# Tuning a nanobody against a Ref family nuclease

The target is a Ref family recombination enhancement nuclease from Gammaproteobacteria, possibly a single domain of the protein. The site spans helical surfaces and an adjoining loop, mixing hydrophobic side chains with charged, mostly acidic ones.

Target sequence: MSRKQKTKTEKQHLADVAELGCIACRMDGFIEFGECQATPHHITTGKGMGEMRSDFETIPLCYEHHQGKTISVHGTPEKFRMTFGKETDLLELTKQDLKELRAQKIGG

Starting nanobody (VHH): DVQLQASGGGSVQAGGSLRLSCVASQNISSFQNMGWYRQVPGSQRERVALINKVQILYAGSVEGRFTISRDNAKNSIYLQMNNLKPEDSAVYYCRALRRRSYWGQGTQVTVSS

Predicted starting complex, target first:
Amino acid sequence: MSRKQKTKTEKQHLADVAELGCIACRMDGFIEFGECQATPHHITTGKGMGEMRSDFETIPLCYEHHQGKTISVHGTPEKFRMTFGKETDLLELTKQDLKELRAQKIGG
Amino acid sequence: DVQLQASGGGSVQAGGSLRLSCVASQNISSFQNMGWYRQVPGSQRERVALINKVQILYAGSVEGRFTISRDNAKNSIYLQMNNLKPEDSAVYYCRALRRRSYWGQGTQVTVSS
Repeated sequence: MSRKQKTKTEKQHLADVAELGCIACRMDGFIEFGECQATPHHITTGKGMGEMRSDFETIPLCYEHHQGKTISVHGTPEKFRMTFGKETDLLELTKQDLKELRAQKIGG
Repeated sequence: DVQLQASGGGSVQAGGSLRLSCVASQNISSFQNMGWYRQVPGSQRERVALINKVQILYAGSVEGRFTISRDNAKNSIYLQMNNLKPEDSAVYYCRALRRRSYWGQGTQVTVSS
């Protein structure tokens, strides 16, 4: 069985998410849009084993907030949630940020 | 540009209350994130409270004592600070975030023991 290839739209979405920069760093006031590249993190809330991950359900995180030991989704999930909120809320904020990012590309 | 004007700081005794206000020069309904941050000289600025369209978040040290609110009609956000403690003394800054951050000039809060 062949592995499904990413579409152009999926690749562009992930690139846009990465371009936003780490949402946690932005919420804390340390960076703005595009001041660092982030890794798209596929949210895991409500997903069971074998459930397909969607590239459209990603939030931008730097390494430290993704996998670090101080405050991260993987290293300290409860502390991350208390500090930045639920992944589903961060996903909604990311979708709103993407709308703003994409609108600025049209306006110039 | 968006300009933010913070006010409402002052000196109070421990256990007292203050209400901070931040008025924006533009309609704030378009800002996803707005918040209050504080800084003591020589330390990093820390997030105190954040309000956006999906959530309100507080620093653990102020939860239950501080309340952020937003009034789009007045282009303002507020921070009600109750049961103030000396460790709450700092310059408080309001912030509006869209593509970039806009910061107010800060307002001093001083809590005496």

Numbering runs sequentially along each chain, not by an antibody scheme. The structures and binding effects described here may be plausible, but all are computed rather than measured. Each step mutates the nanobody and is compared with the reference, the best design so far.

## Step 1: Asn52Asp/Arg99Tyr

Problem: Asn52 in CDR2 rests on target Leu93. Arg99 in CDR3 packs and hydrogen-bonds with target Phe33, Glu100 and Gln104. What do aspartate and tyrosine do here?

Solution: Predicted binding is much weaker, and no reliable pose emerges. A charge beside the leucine or a rigid ring in CDR3 could be responsible.

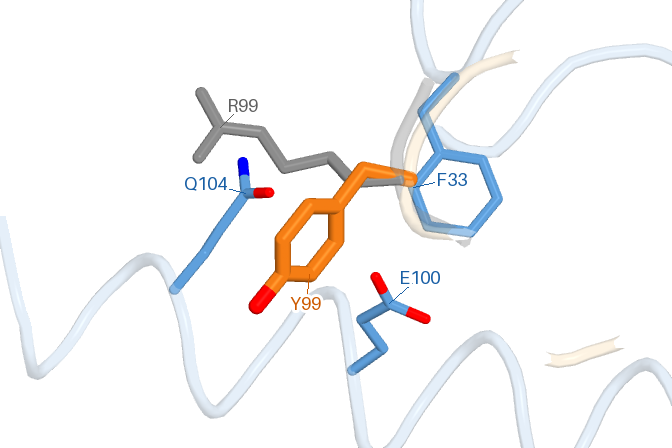
Arg99Tyr laid onto the earlier pose near target Phe33, Glu100 and Gln104, with the old side chain gray, the new one orange and target residues blue. These views use one predicted model apiece and draw its polar contacts as dashes; the text follows the consensus of the predictions, so the two can differ.

## Step 2: Asn52Leu

Problem: Can leucine replace Asn52 against target Leu93?

Solution: The variant is expected to be a far weaker binder, with its placement uncertain. Hydrophobicity alone does not seem enough, and asparagine may help shape CDR2.

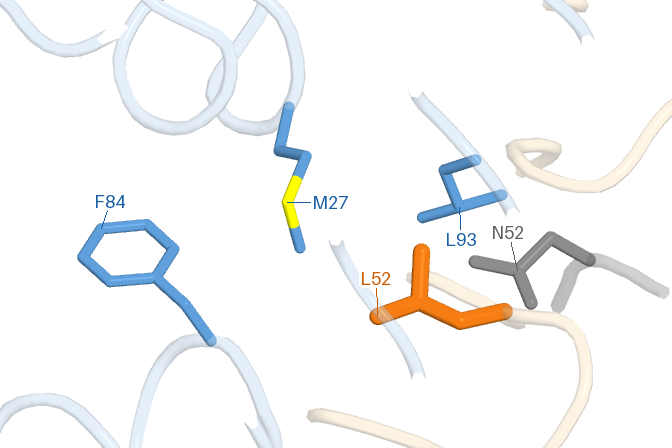
Asn52Leu with target Met27, Phe84 and Leu93.

## Step 3: Gln32Asn/Gln55Leu

Problem: Gln32 in CDR1 lies against target Gln96, and Gln55 in CDR2 hydrogen-bonds to target Asp89. What follows from shortening the first and making the second nonpolar?

Solution: Predicted binding is weaker. Asn32 still reaches Gln96, while Leu55 merely leans on Asp89. The lost hydrogen bond is a likely cause, though neither mutation is isolated.

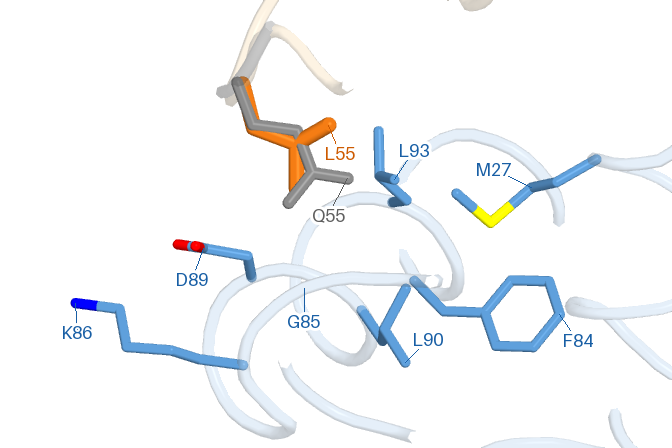
Gln55Leu with target Phe84, Asp89 and their neighbors.

## Step 4: Val54Tyr

Problem: Val54 in CDR2 nestles against target Asp89, Glu92 and Leu93. How does a large aromatic fare?

Solution: Much weaker binding is predicted, in a different pose. Tyr54 now hydrogen-bonds to target Arg26 and Asp97 and touches Met27 and Leu93. The ring probably cannot fit where valine sits.

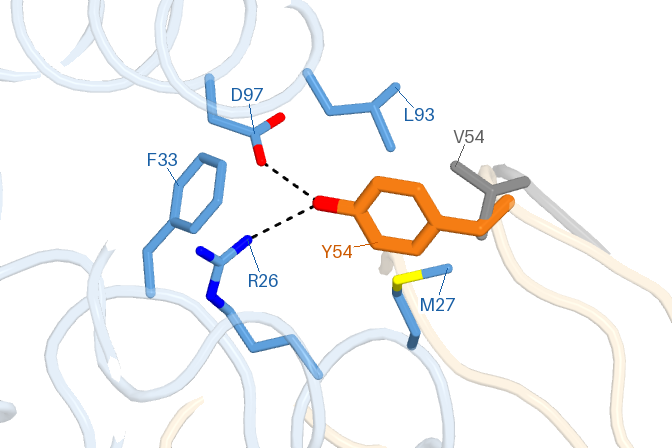
Val54Tyr with target Arg26, Met27, Leu93 and Asp97, the old binder laid onto the new pose.

## Step 5: Leu97Tyr

Problem: Leu97 in CDR3 only grazes target Arg26 and Glu32. What does tyrosine change?

Solution: This design is expected to be a stronger binder and becomes the reference. Tyr97 packs against target Phe33, plausibly because its ring reaches aromatic surface that leucine misses.

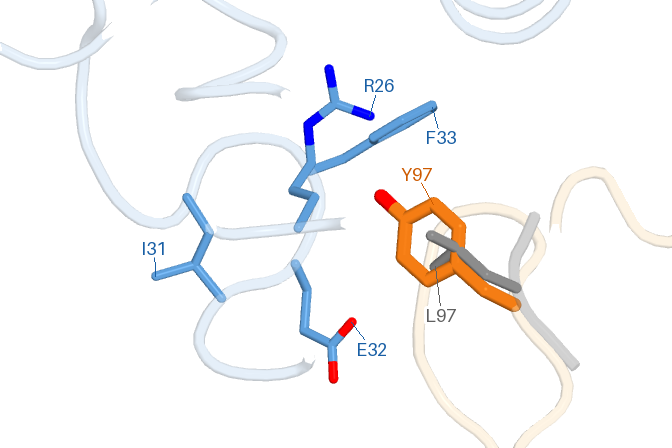
Leu97Tyr with target Arg26, Glu32 and Phe33.

## Step 6: Arg95Val

Problem: Arg95 in CDR3 hydrogen-bonds to the target backbone at Arg26 and Met27. Can valine stand in?

Solution: Predicted binding is far weaker. Val95 makes no lasting contact, and nanobody Gln32, Gln44 and Arg98 also lose interactions. Arginine's long reach to the backbone appears to anchor the wider interface.

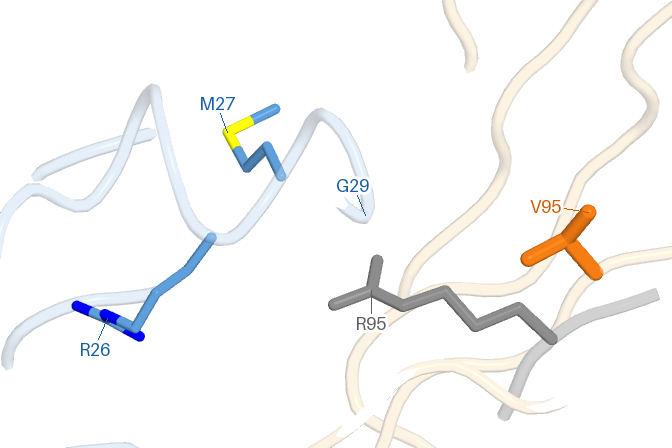
Arg95Val with target Arg26, Met27 and Gly29.

## Step 7: Leu57Asn

Problem: Leu57 in CDR2 sits on target Phe84. What happens with a polar residue of similar size?

Solution: A much weaker binder is expected, and the complex cannot be modelled with confidence. An amide is probably a poor cover for the phenyl ring.

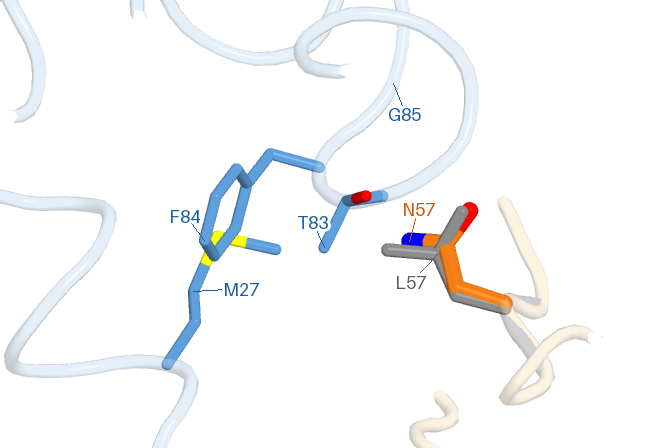
Leu57Asn laid onto the earlier pose near target Met27, Thr83 and Phe84.

## Step 8: Leu50Pro

Problem: Leu50 in CDR2 packs against target Met27. How does proline do?

Solution: Predicted binding is far weaker, with no dependable pose. Proline likely shortens the hydrophobic reach and distorts the strand beneath.

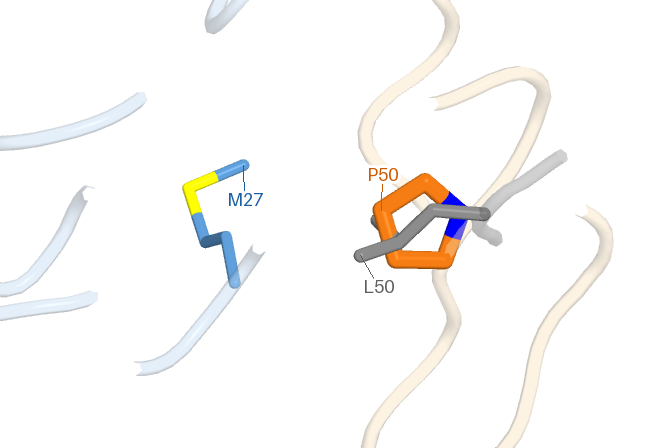
Leu50Pro with target Met27.

## Step 9: Gln55Ile

Problem: In the current reference, Gln55 hydrogen-bonds to the backbone of target Phe84. What does isoleucine offer?

Solution: The variant is expected to be a weaker binder. Ile55 rests on target Asp89, while nanobody Gln44 and Arg99 lose packing contacts. Together with the leucine variant, this suggests that a polar residue suits this acidic edge.

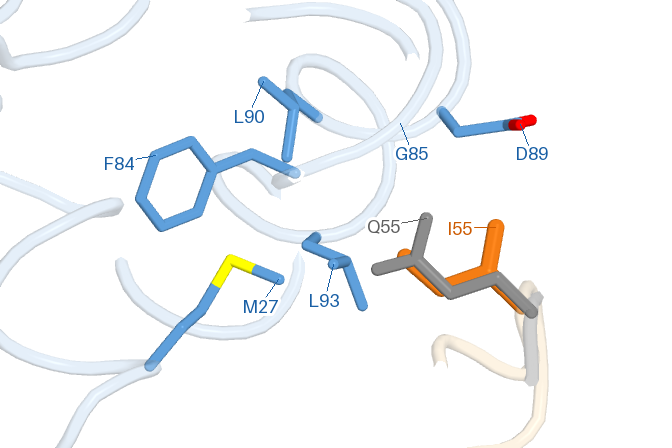
Gln55Ile with target Phe84, Asp89 and their neighbors.

## Step 10: Arg99Lys/Ser101Asp

Problem: Arg99 engages target Phe33 and Gln104 and forms a salt bridge with Glu100. Ser101, also in CDR3, hydrogen-bonds to target Glu32. How do lysine and aspartate compare?

Solution: Predicted binding is much weaker, and the pose is unresolved. Repulsion between Asp101 and target Glu32 is a reasonable suspect, but the lysine may contribute.

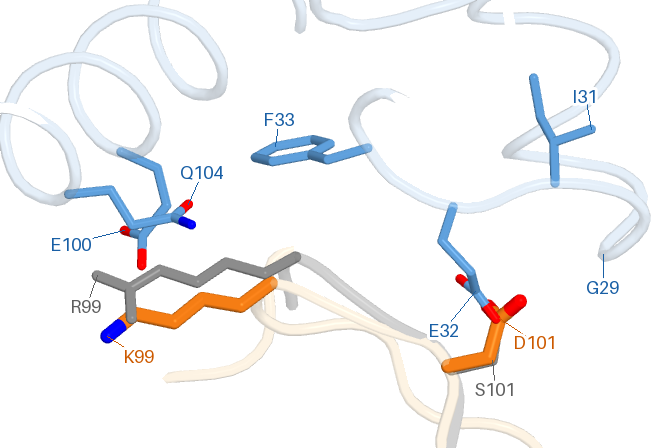
Arg99Lys/Ser101Asp laid onto the earlier pose near target Glu32, Phe33, Glu100 and Gln104.

## Step 11: Asn33Tyr/Arg98Gly

Problem: Asn33 in CDR1 has no consistent partner, and Arg98 in CDR3 forms a salt bridge with target Glu100. What comes of adding a ring at one and removing the side chain at the other?

Solution: Predicted binding is stronger, and both mutations enter the reference. Tyr33 lies on target Leu93 and hydrogen-bonds to Asp97, while Gly98 only brushes the target. Nanobody Tyr97 gains a hydrogen bond to the target backbone, and Arg95 and Arg99 lose such bonds. Either the new ring or a more flexible CDR3 could explain the gain.

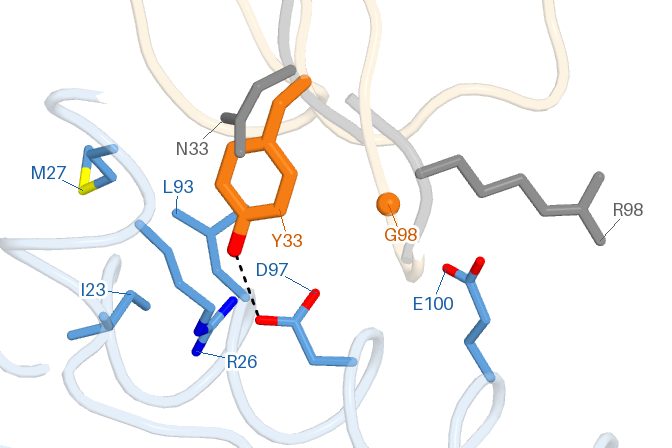
Asn33Tyr/Arg98Gly with target Leu93, Asp97, Glu100 and their neighbors.

## Step 12: Arg100Lys

Problem: Arg100 in CDR3 skims target Glu32. Does lysine differ?

Solution: Predicted binding is essentially unchanged, so the reference stays. Lys100 keeps the charge and the same marginal contact.

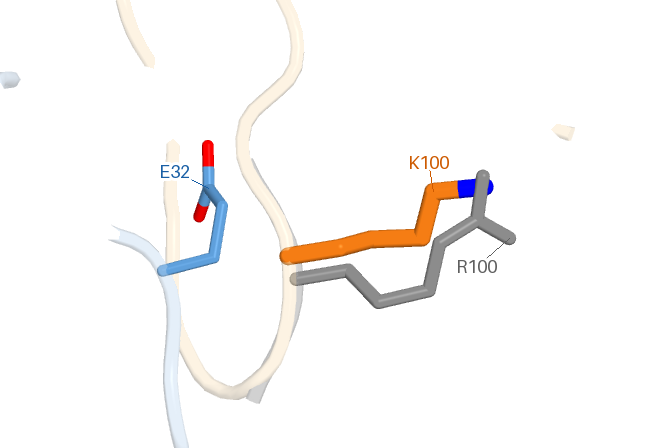
Arg100Lys with target Glu32.

## Step 13: Ser101Phe

Problem: Ser101 hydrogen-bonds to target Glu32 through both backbone and side chain. What does phenylalanine do?

Solution: It is expected to make a far weaker binder. Phe101 packs against target Glu32 and Phe33, which apparently cannot make up for the lost hydrogen bonds.

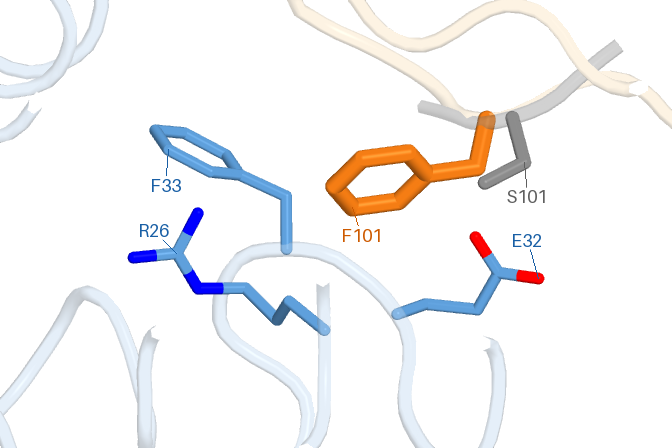
Ser101Phe with target Arg26, Glu32 and Phe33.

## Step 14: Gly98Asp

Problem: Gly98 makes only glancing contact with target Phe33 and Glu100. What is the effect of aspartate?

Solution: Predicted binding is weaker. Asp98 sits close to target Glu100, and the like charges probably repel. CDR3 gains backbone contacts with the target, but CDR1 loses packing and a hydrogen bond.

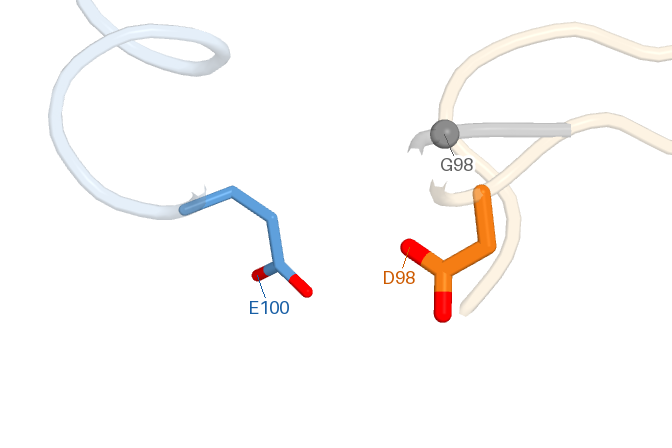
Gly98Asp with target Glu100.

## Step 15: Arg99Leu

Problem: Arg99 now lies across target Phe33, Glu100 and Gln104, with its backbone bonded to Glu100. How does leucine fare?

Solution: The design is expected to be a stronger binder and takes over as the reference. Leu99 keeps the Phe33 and Glu100 contacts and trades Gln104 for target Leu101, suggesting a good hydrophobic fit. Nanobody Gly98 gains a backbone hydrogen bond to target Arg26 as Tyr97 lets go of that residue.

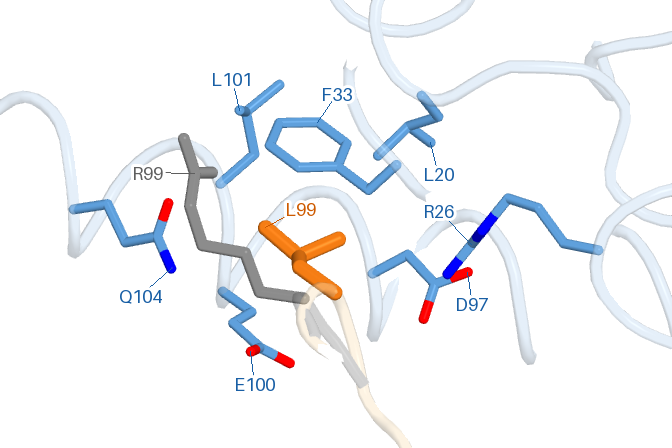
Arg99Leu with target Phe33, Glu100, Leu101 and Gln104.

## Step 16: Ser101Met

Problem: Ser101 still hydrogen-bonds to target Glu32 through its side chain. What about flexible methionine?

Solution: Weaker binding is predicted. Met101 only rests on Glu32, and nanobody Arg95 loses its salt bridge to that glutamate. A small, neutral hydrogen-bond donor seems the better partner.

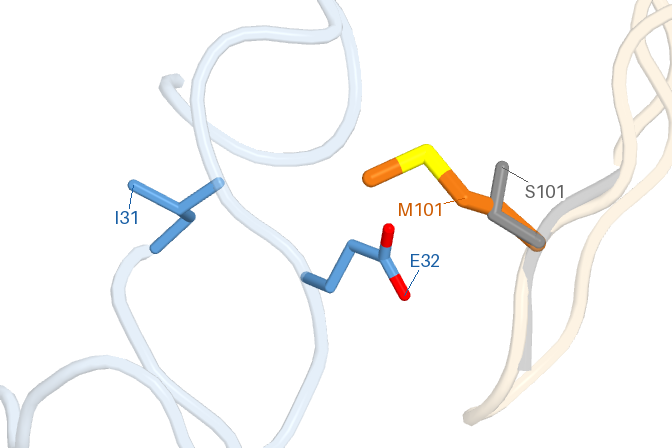
Ser101Met with target Ile31 and Glu32.

## Step 17: Tyr33Asn

Problem: Tyr33 covers target Leu93 and hydrogen-bonds to Asp97. What happens when asparagine returns?

Solution: Predicted binding is about the same, and the reference keeps tyrosine. Asn33 hardly reaches Leu93, while nanobody Leu99 picks up target Asp97. This points toward Arg98Gly as the source of the gain in step 11, although Leu99 may now be compensating.

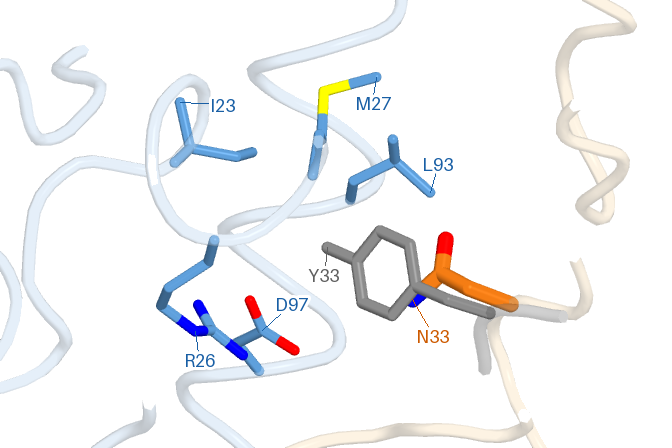
Tyr33Asn with target Leu93, Asp97 and their neighbors.

## The final design

The best design comes from step 15 and carries Asn33Tyr/Leu97Tyr/Arg98Gly/Arg99Leu. Its interface is modelled with confidence, and it is expected to be a far stronger binder than the start.

Final sequence: DVQLQASGGGSVQAGGSLRLSCVASQNISSFQYMGWYRQVPGSQRERVALINKVQILYAGSVEGRFTISRDNAKNSIYLQMNNLKPEDSAVYYCRAYGLRSYWGQGTQVTVSS

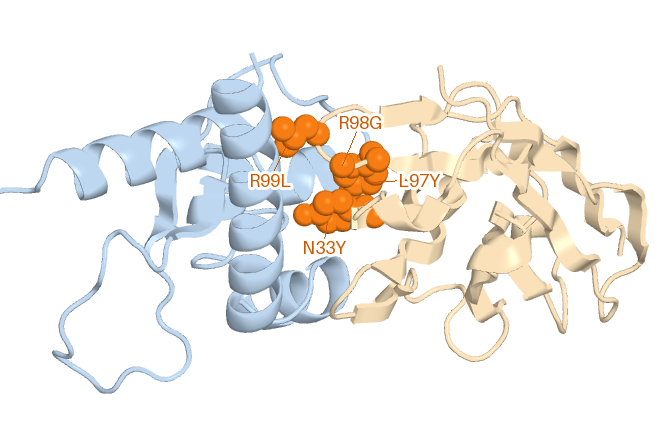
The final complex, with the target pale blue, the nanobody pale orange and the side chains that differ from the start as orange spheres.

## What this target wants

The predictions favor hydrophobic side chains on the target's nonpolar patches: Leu50 on Met27, Leu57 on Phe84, compact Val54 by Leu93, and Leu99 between Phe33 and Leu101. Tyrosine is preferred to leucine at nanobody position 97, although its packing on target Phe33 is not evident in the final model.

They also favor polar anchors. Arg95 reaches the target's Arg26 backbone and Glu32, and Ser101 bonds to the same glutamate. Framework Tyr37 and Arg47, never varied, hold target Met27 and Asp28. Asn52 and Gln55 fare best unchanged, glycine suits position 98, and positions 33 and 100 tolerate the alternatives tried.

The predictions argue against negative charge beside target Glu100 and probably Glu32, nonpolar replacements at nanobody positions 52, 55, 95 and 101, a bulky ring at 54, proline at 50 and a polar amide at 57.